# A nanobody against a Comamonadaceae F5/8 type C domain

This site asks a binder to satisfy several kinds of chemistry at once. An exposed strand near the target's N terminus offers backbone hydrogen bonds, the neighboring strands mix hydrophobic side chains with positive charges, and an adjacent loop presents glycine, alanine and proline. The target is an F5/8 type C domain-containing protein from Comamonadaceae, and the binder is a nanobody, numbered sequentially along its chain. Every structure here, like every gain, loss or neutral effect, is a computed estimate and not a measurement.

Target sequence: MATTTKASLVNVALNKPATQSSVSRWSKPDEAGMAVNGIKSGEYSFHTDLEANPWWQVDLQEIFPITSLRIFNRGAKGSTTADRAKSLTVLISNDQARWEKIYSGGLSFGGELDGAPLILNTRGSKARYVRLQLEEKNYLHIDEVEIYTEVAKKGTAGKKKPAAKK

Starting nanobody: EVQLQASGGGLVQPGGSLRLSCAASGITGSIDFMSWYRQAPGKQREVVATIFRSGVTRYQDSVEGRFTISRDMAKNTVYLQMNSLKPEDTAVYFCNAAVQGYTLDEYWGQGTQVTVSS

Backbone model:
């Protein structure tokens, strides 16, 4: 029987370049990056227009073995605006040509407001690009996306400090 | 250090009930949430139920209405009450805790077998 195991994780999405499929009149083009700036308000950071299959995407700038993701919605689980994201799919890619779907929706989830974000355990799937996409005509609006990889264990190896972020 | 002690598994007939427990000790950071996962043979581990620090709960669709996650804050223990068990619920069930400190730390307890068969 196994004992309790531990994984120490670091957010590799923090301050990485992000893009979105469209920009609504309620937001600006540079706000896609605010979904990875480490600031969770309980509101949206980016907002697409009303369109079929809207998406948001981050470039992690290198391939990581992704351990888990946390997706912080606008509002609380079950609210009308939060549930626009109920059809959310999550896709990963190394080259933006071939995409693997790692989550196919169906869960109501919230974010900072209710403390109940979407949490996905991905067990080390490799990705450079991570995309959130709705599979319907709707608005996509998300507060923050955190993407975790496991910190390497090297016994007495030096400790890693988080870098200062804006 | 941190220990997650899961118990309560067993063999049960379809329609029966089981109650799983997971006691957490040694935690020095803030617990963001605790979850039960399960893994059937040849399948990926999947989340079954989560209870967040706020008290909000979330369930996999296939168990909602049948399973209930709850907690005893004084004992740092979460429970999974499993009712109306079906053969497809057969799996090893794992307790998981996510703890925010300097790094985000995820802990996994040892599994407990749940077998639903006639």
């Amino acid at each position: 029987m196994a004992t309790t195991t531990k994984a120490s994780l670091v957010n590799v999405a923090l301050n990485k370049p992000a893009t979105q499929s469209s920009v609504s009149r309620w937001s600006k083009p540079d706000e896609a990056g605010m979904a990875v700036n480490g600031i969770k308000s309980g509101e949206y950071s980016f907002h697409t227009d009303l369109e079929a299959n809207p998406w948001w995407q981050v470039d992690l700038q290198e391939i990581f073995p992704i351990t888990s993701l946390r997706i912080f919605n606008r509002g609380a689980k079950g609210s009308t605006t939060a549930d626009r994201a109920k059809s959310l799919t999550v896709l990963i890619s190394n080259d933006q040509a071939r995409w693997e779907k790692i989550y196919s929706g169906g869960l109501s989830f919230g974010g900072e407001l209710d403390g109940a974000p979407l949490i996905l355990n991905t067990r080390g799937s490799k990705a450079r690009y991570v995309r959130l996409q709705l599979e319907e005509k709707n608005y996509l609006h998300i507060d923050e996306v955190e993407i975790y990889t496991e910190v390497a264990k090297k016994g007495t190896a030096g400790k890693k400090k988080p870098a200062a972020k804006k | 250090e941190v220990q997650l002690q899961a118990s309560g598994g067993g063999l049960v007939q379809p329609g029966g009930s089981l109650r799983l427990s997971c006691a957490a000790s040694g935690i020095t950071g803030s617990i963001d949430f605790m979850s039960w996962y399960r893994q059937a043979p040849g399948k990926q581990r999947e989340v079954v139920a989560t209870i967040f620090r706020s008290g909000v709960t979330r369930y996999q669709d296939s168990v909602e209405g049948r399973f209930t996650i709850s907690r005893d804050m004084a004992k740092n223990t979460v429970y999974l009450q499993m009712n109306s068990l079906k053969p497809e619920d057969t799996a090893v069930y794992f307790c998981n805790a996510a703890v925010q400190g300097y790094t985000l730390d995820e802990y996994w307890g040892q599994g407990t077998q749940v077998t639903v068969s006639s």

At the start, the binder's CDR3 and the framework residue after it run along target residues 5 to 9, pairing backbone to backbone. CDR2 covers the target loop from D114 to P117, while CDR1 meets target R70 and I119. Each variant is built on the best design so far and compared with it.

## 1. Y59A

Here's what Y59A does in the prediction: it keeps affinity about the same. Binder Y59, in CDR2, only grazes target L107, and alanine makes no lasting contact, so the ring seems to contribute little. The starting design stays.

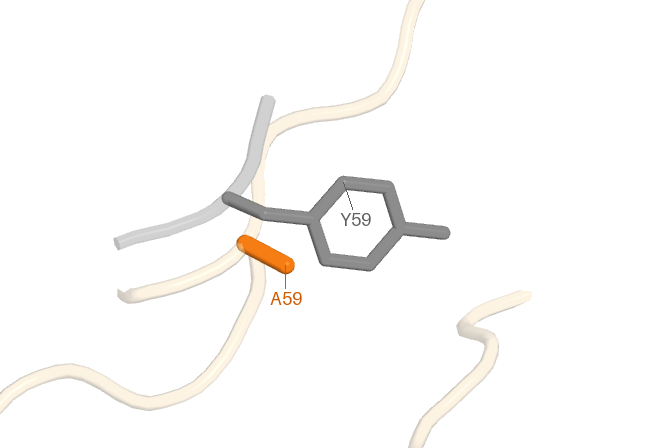
Y59A, with no target residue near enough to draw; in the close-ups, old side chains are gray, new ones orange and target residues blue. The close-ups each come from a single predicted structure, whose polar contacts are dashed; the text counts only contacts that most of the models share.

## 2. Y107N

Adding Y107N should make binding much weaker. In CDR3, binder Y107 lies against target T4 and K6, and with asparagine the complex cannot be modelled reliably. A small amide probably cannot replace the broad ring as a surface for the threonine and the lysine's hydrocarbon stem. Tyrosine stays.

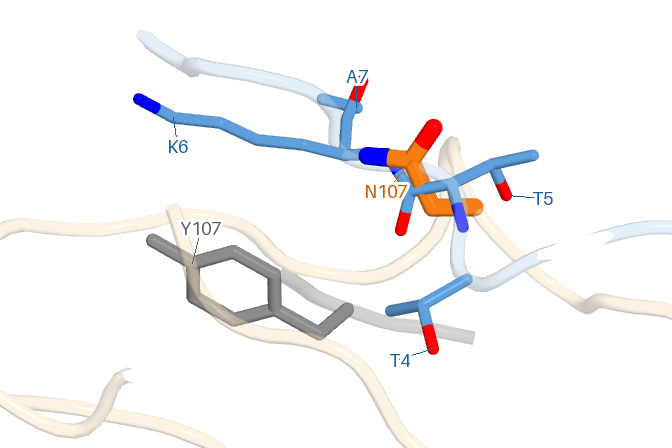
Y107N laid onto the earlier pose, with target T4, T5, K6 and A7.

## 3. D32Q and L104I

In the D32Q and L104I variant, predicted binding is far weaker than in the best design so far. Binder D32, in CDR1, forms a salt bridge with target R70. Binder L104, in CDR3, pairs its backbone with target L9 and nestles against L9, R70 and Y148. Glutamine removes a charge and isoleucine moves a branch next to the backbone, but the variant has no dependable pose, and the two effects cannot be separated. Neither is kept.

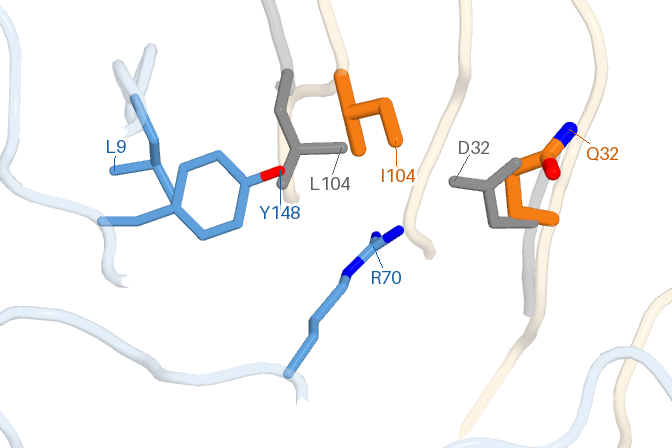
L104I and D32Q laid onto the earlier pose, with target L9, R70 and Y148.

## 4. D32H

Bottom line on D32H: predicted binding is essentially unaffected. Histidine gives up the salt bridge and only brushes target R70, so that ion pair appears dispensable, perhaps because water competes for it. This casts suspicion on L104I in the previous variant, although glutamine need not behave like histidine. D32 stays.

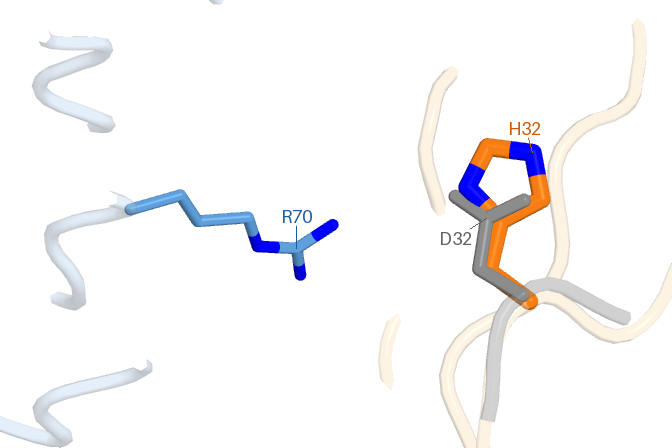
D32H beside target R70.

## 5. D32E and R58K

D32E with R58K is predicted to weaken binding severely. Both preserve charge, but glutamate lengthens the binder's partner for target R70, and lysine removes the CDR2 guanidinium that hydrogen-bonds to the backbone of target P117. No trustworthy arrangement emerges to show which matters, and both are dropped.

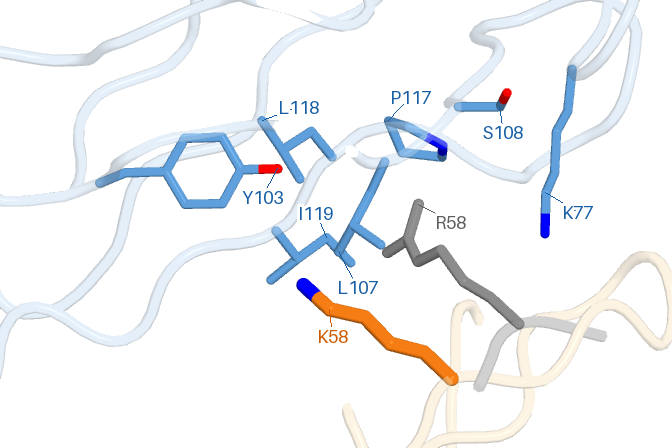
R58K, with nearby target residues including K77, L107, P117, L118 and I119.

## 6. Y102T and L104Y

Here's what Y102T and L104Y do together: they raise predicted affinity. In CDR3, binder Y102 just reaches target K161, and threonine has no persistent contact. Binder Y104 keeps the backbone pairing with target L9 and the packing against L9 and Y148, and adds a hydrogen bond to R70.

Tyrosine plausibly suits this patch because it offers a ring to the hydrophobic residues and a polar group to the arginine. The replacements arrive together, however, so neither can claim the gain alone. Both are carried forward in the new best design so far.

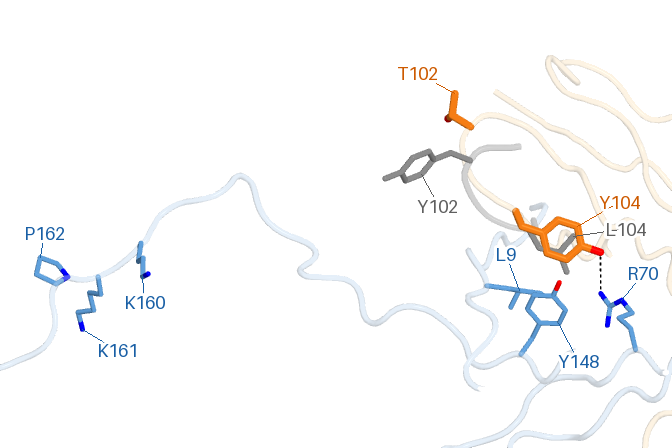
L104Y and Y102T, with target L9, R70, Y148, K160, K161 and P162.

## 7. Y59A

Adding Y59A to this updated binder should make binding no different. Once again, the light touch on target L107 disappears at no apparent cost, so the new CDR3 does not seem to make this ring more useful. Y59 stays.

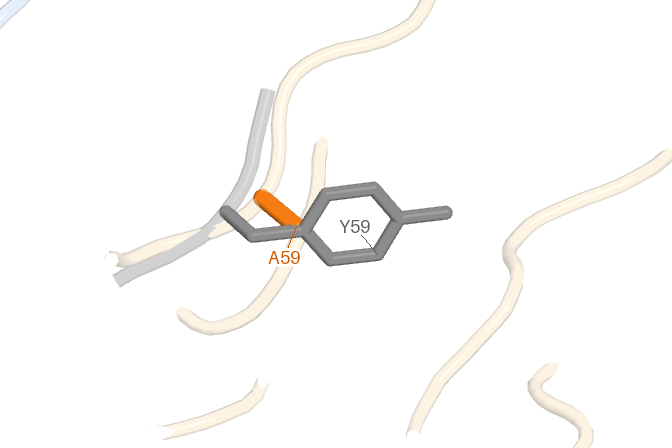
Y59A, with no target residue close enough to appear.

## 8. Y104G and E106F

In the Y104G and E106F variant, modelled binding is much weaker than in the best design so far, and the pose is uncertain. Both binder positions belong to the paired strand: Y104 bonds to the backbone of target L9, while E106 bonds to that of A7 and leans on L9. Glycine removes the side chain that meets L9, R70 and Y148 and may loosen the strand, while phenylalanine may crowd it. Either could be responsible, and neither is kept.

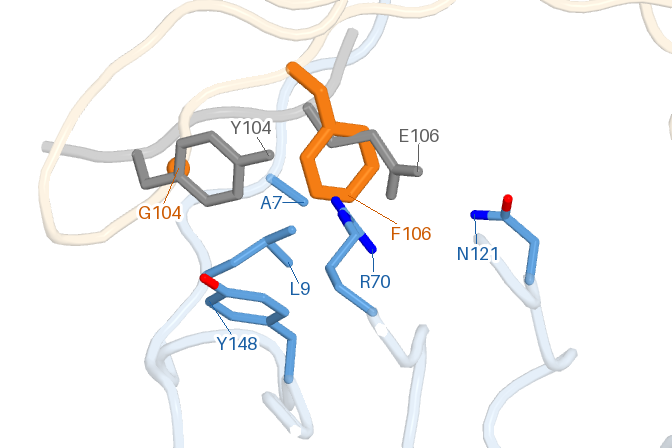
E106F and Y104G laid onto the earlier pose, with target A7, L9, R70, N121 and Y148.

## 9. S54T and Y107L

Bottom line on S54T with Y107L: far poorer predicted binding. Binder S54, in CDR2, hydrogen-bonds to the backbone of target D114, and Y107 covers target T4 and K6. The variant cannot be placed with confidence. Since asparagine also fares badly at 107, loss of the ring is a reasonable suspect, but threonine's extra methyl could contribute. Both are discarded.

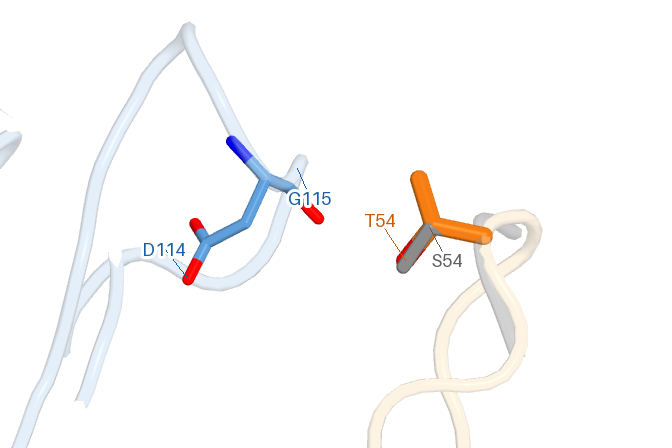
S54T laid onto the earlier pose, with target D114 and G115.

## 10. E106D

E106D, in CDR3, is predicted to weaken binding sharply. Binder E106 pairs with the backbone of target A7 and rests against L9. With aspartate the nanobody adopts a different pose, in which D106 forms a salt bridge with target R25 and both hydrogen-bonds to and lies against W26.

These new contacts belong to a less favorable complex. Aspartate is shorter than glutamate and generally less comfortable in a strand, which may undermine the original pairing despite the unchanged charge. E106 stays.

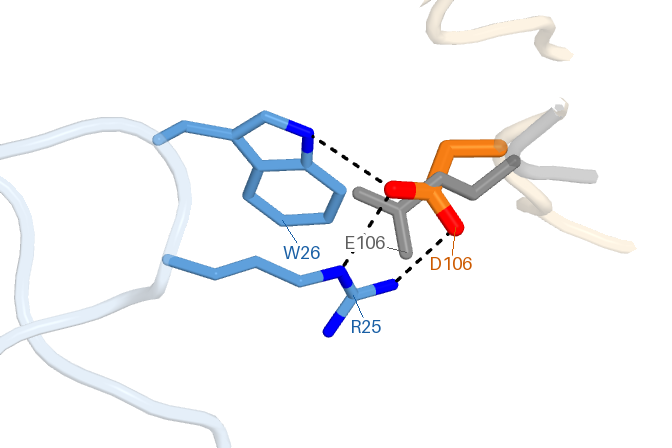
E106D, with the old binder laid onto the new pose beside target R25 and W26.

## 11. R58K and Y104L

Here's what R58K and Y104L do: they greatly lower predicted affinity. Binder R58 now hydrogen-bonds to the backbone of target A116 and P117, whereas lysine only skims L107, L118 and I119. Leucine at binder position 104 retains the strand pairing and the packing against target L9, R70 and Y148, but loses the hydrogen bond to R70.

Both variants containing R58K fare badly, yet neither isolates it, and undoing the tyrosine may also cost something here. Neither replacement is kept.

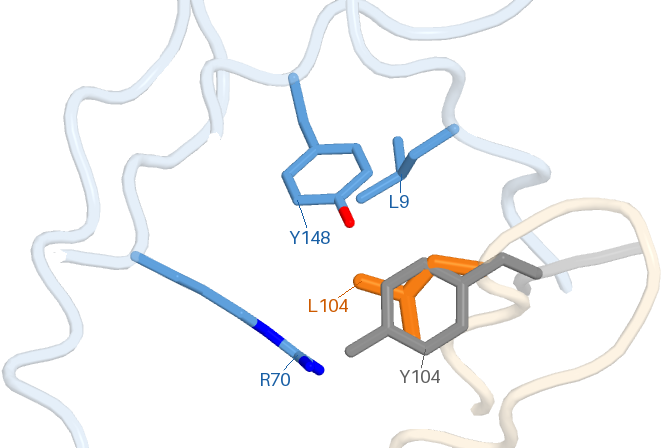
Y104L among target L9, R70 and Y148.

## 12. Y59I

Adding Y59I should leave binding about as it is. Like alanine, isoleucine loses the marginal contact with target L107 and establishes nothing stable in its place. This binder position seems too peripheral for size or branching to matter much, and tyrosine stays.

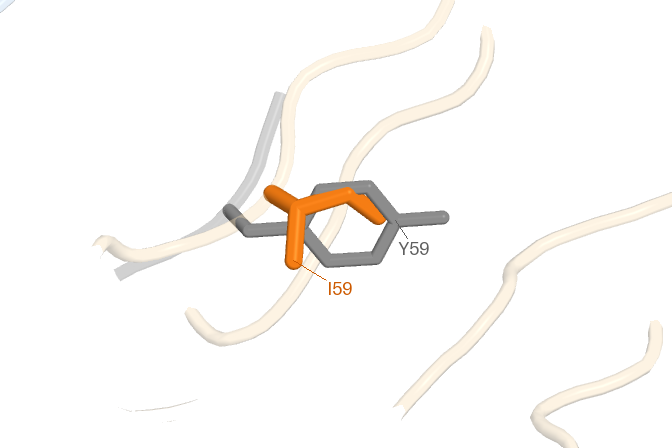
Y59I, with no target residue within drawing distance.

## 13. F52M and Y59F

In the F52M and Y59F variant, predicted binding is far weaker than in the best design so far, with no reliable model of the complex. Binder F52, in CDR2, sits against target A116, P117 and I119, while Y59 hardly reaches L107. Position 59 tolerates more drastic changes, so methionine is the likelier cause: a flexible chain may not match a flat ring against this proline-containing surface. Both are dropped.

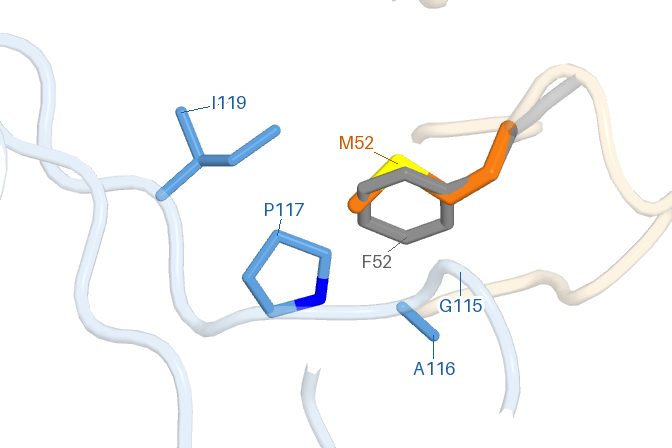
F52M laid onto the earlier pose, with target G115, A116, P117 and I119.

## 14. F52W

Bottom line on F52W: much poorer predicted binding. The fit of binder F52 against target A116, P117 and I119 gives way to an uncertain pose. Tryptophan is aromatic too, so, taken with the methionine variant, this suggests that the site needs phenylalanine's particular size and shape. F52 stays.

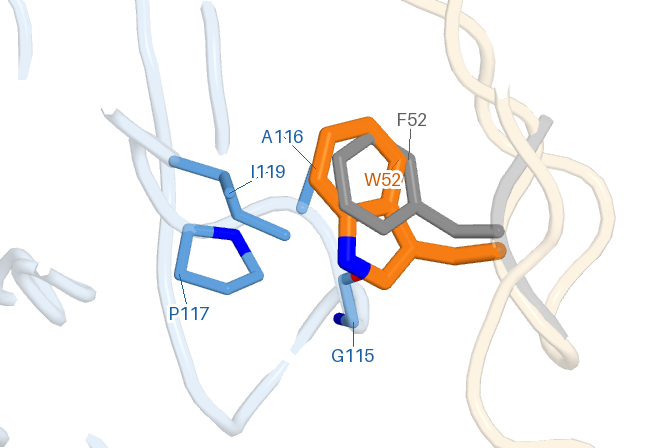
F52W beside target G115, A116, P117 and I119.

## 15. R58S

R58S, in CDR2, is predicted to strengthen binding. The binder loses arginine's hydrogen bonds to the backbone of target A116 and P117, and serine makes no sustained contact, so the contacts do not explain the gain. Perhaps a long cation is costly to immobilize here, or unwelcome near target K77. That would also fit the variants with lysine, which retains the charge and much of the length. R58S is carried forward in the new best design so far.

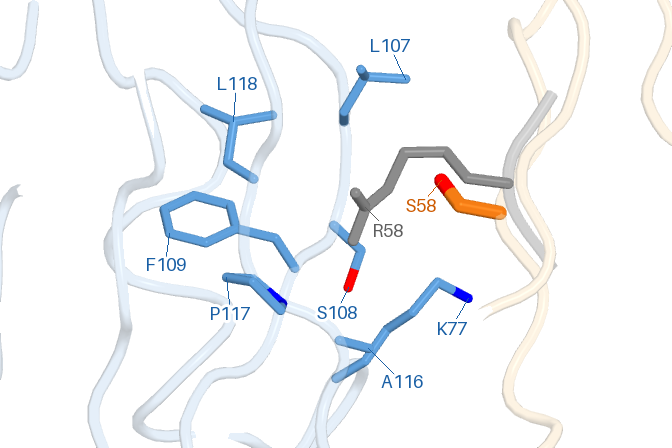
R58S, with nearby target residues including K77, L107, A116 and P117.

## 16. F33S

Here's what F33S does: it lowers predicted affinity. In CDR1, binder F33 lies against target R70 and I119, while serine makes only glancing contact with I119. Binder D32 regains its salt bridge with R70, but this apparently cannot make up for the lost aromatic packing. F33 stays.

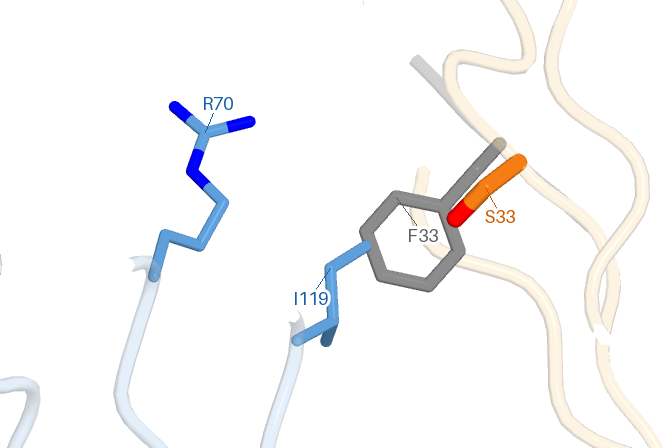
F33S beside target R70 and I119.

## The resulting design

The best design overall carries R58S, Y102T and L104Y. It is predicted to bind far better than the starting nanobody, and its interface is modelled with confidence.

Final nanobody: EVQLQASGGGLVQPGGSLRLSCAASGITGSIDFMSWYRQAPGKQREVVATIFRSGVTSYQDSVEGRFTISRDMAKNTVYLQMNSLKPEDTAVYFCNAAVQGTTYDEYWGQGTQVTVSS

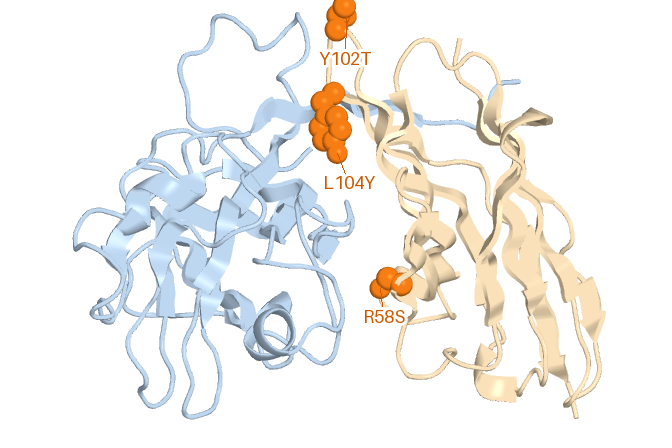
The whole final complex, with the target pale blue, the binder pale orange and the side chains that differ from the start shown as orange spheres.

## What this target wants

The predictions favor a binder that pairs with the target's N-terminal strand, here through the backbones of binder Y104, E106 and W108. Along that strand, they favor glutamate over aspartate at 106 and a tyrosine at 107 to cover target T4 and K6. Tyrosine at 104 meets target L9, Y148 and R70, although its predicted gain comes only in company with Y102T. Binder D105 bridges to target K6 and hydrogen-bonds to S8, but is never varied.

Beside the strand, the predictions favor phenylalanine at binder position 33, against target R70 and I119, and at 52, against the G115 to P117 loop and I119. Binder S54 supplies a hydrogen bond to that loop, and a small serine is preferred to arginine at 58. Position 59 is permissive, and the salt bridge from binder D32 appears optional.

The changes to avoid are shrinking the binder's rings at 33 and 107, enlarging the one at 52 or trading it for a flexible chain, and shortening the acid at 106. In these models, strand pairing and well-fitted aromatic side chains seem to matter more than collecting salt bridges.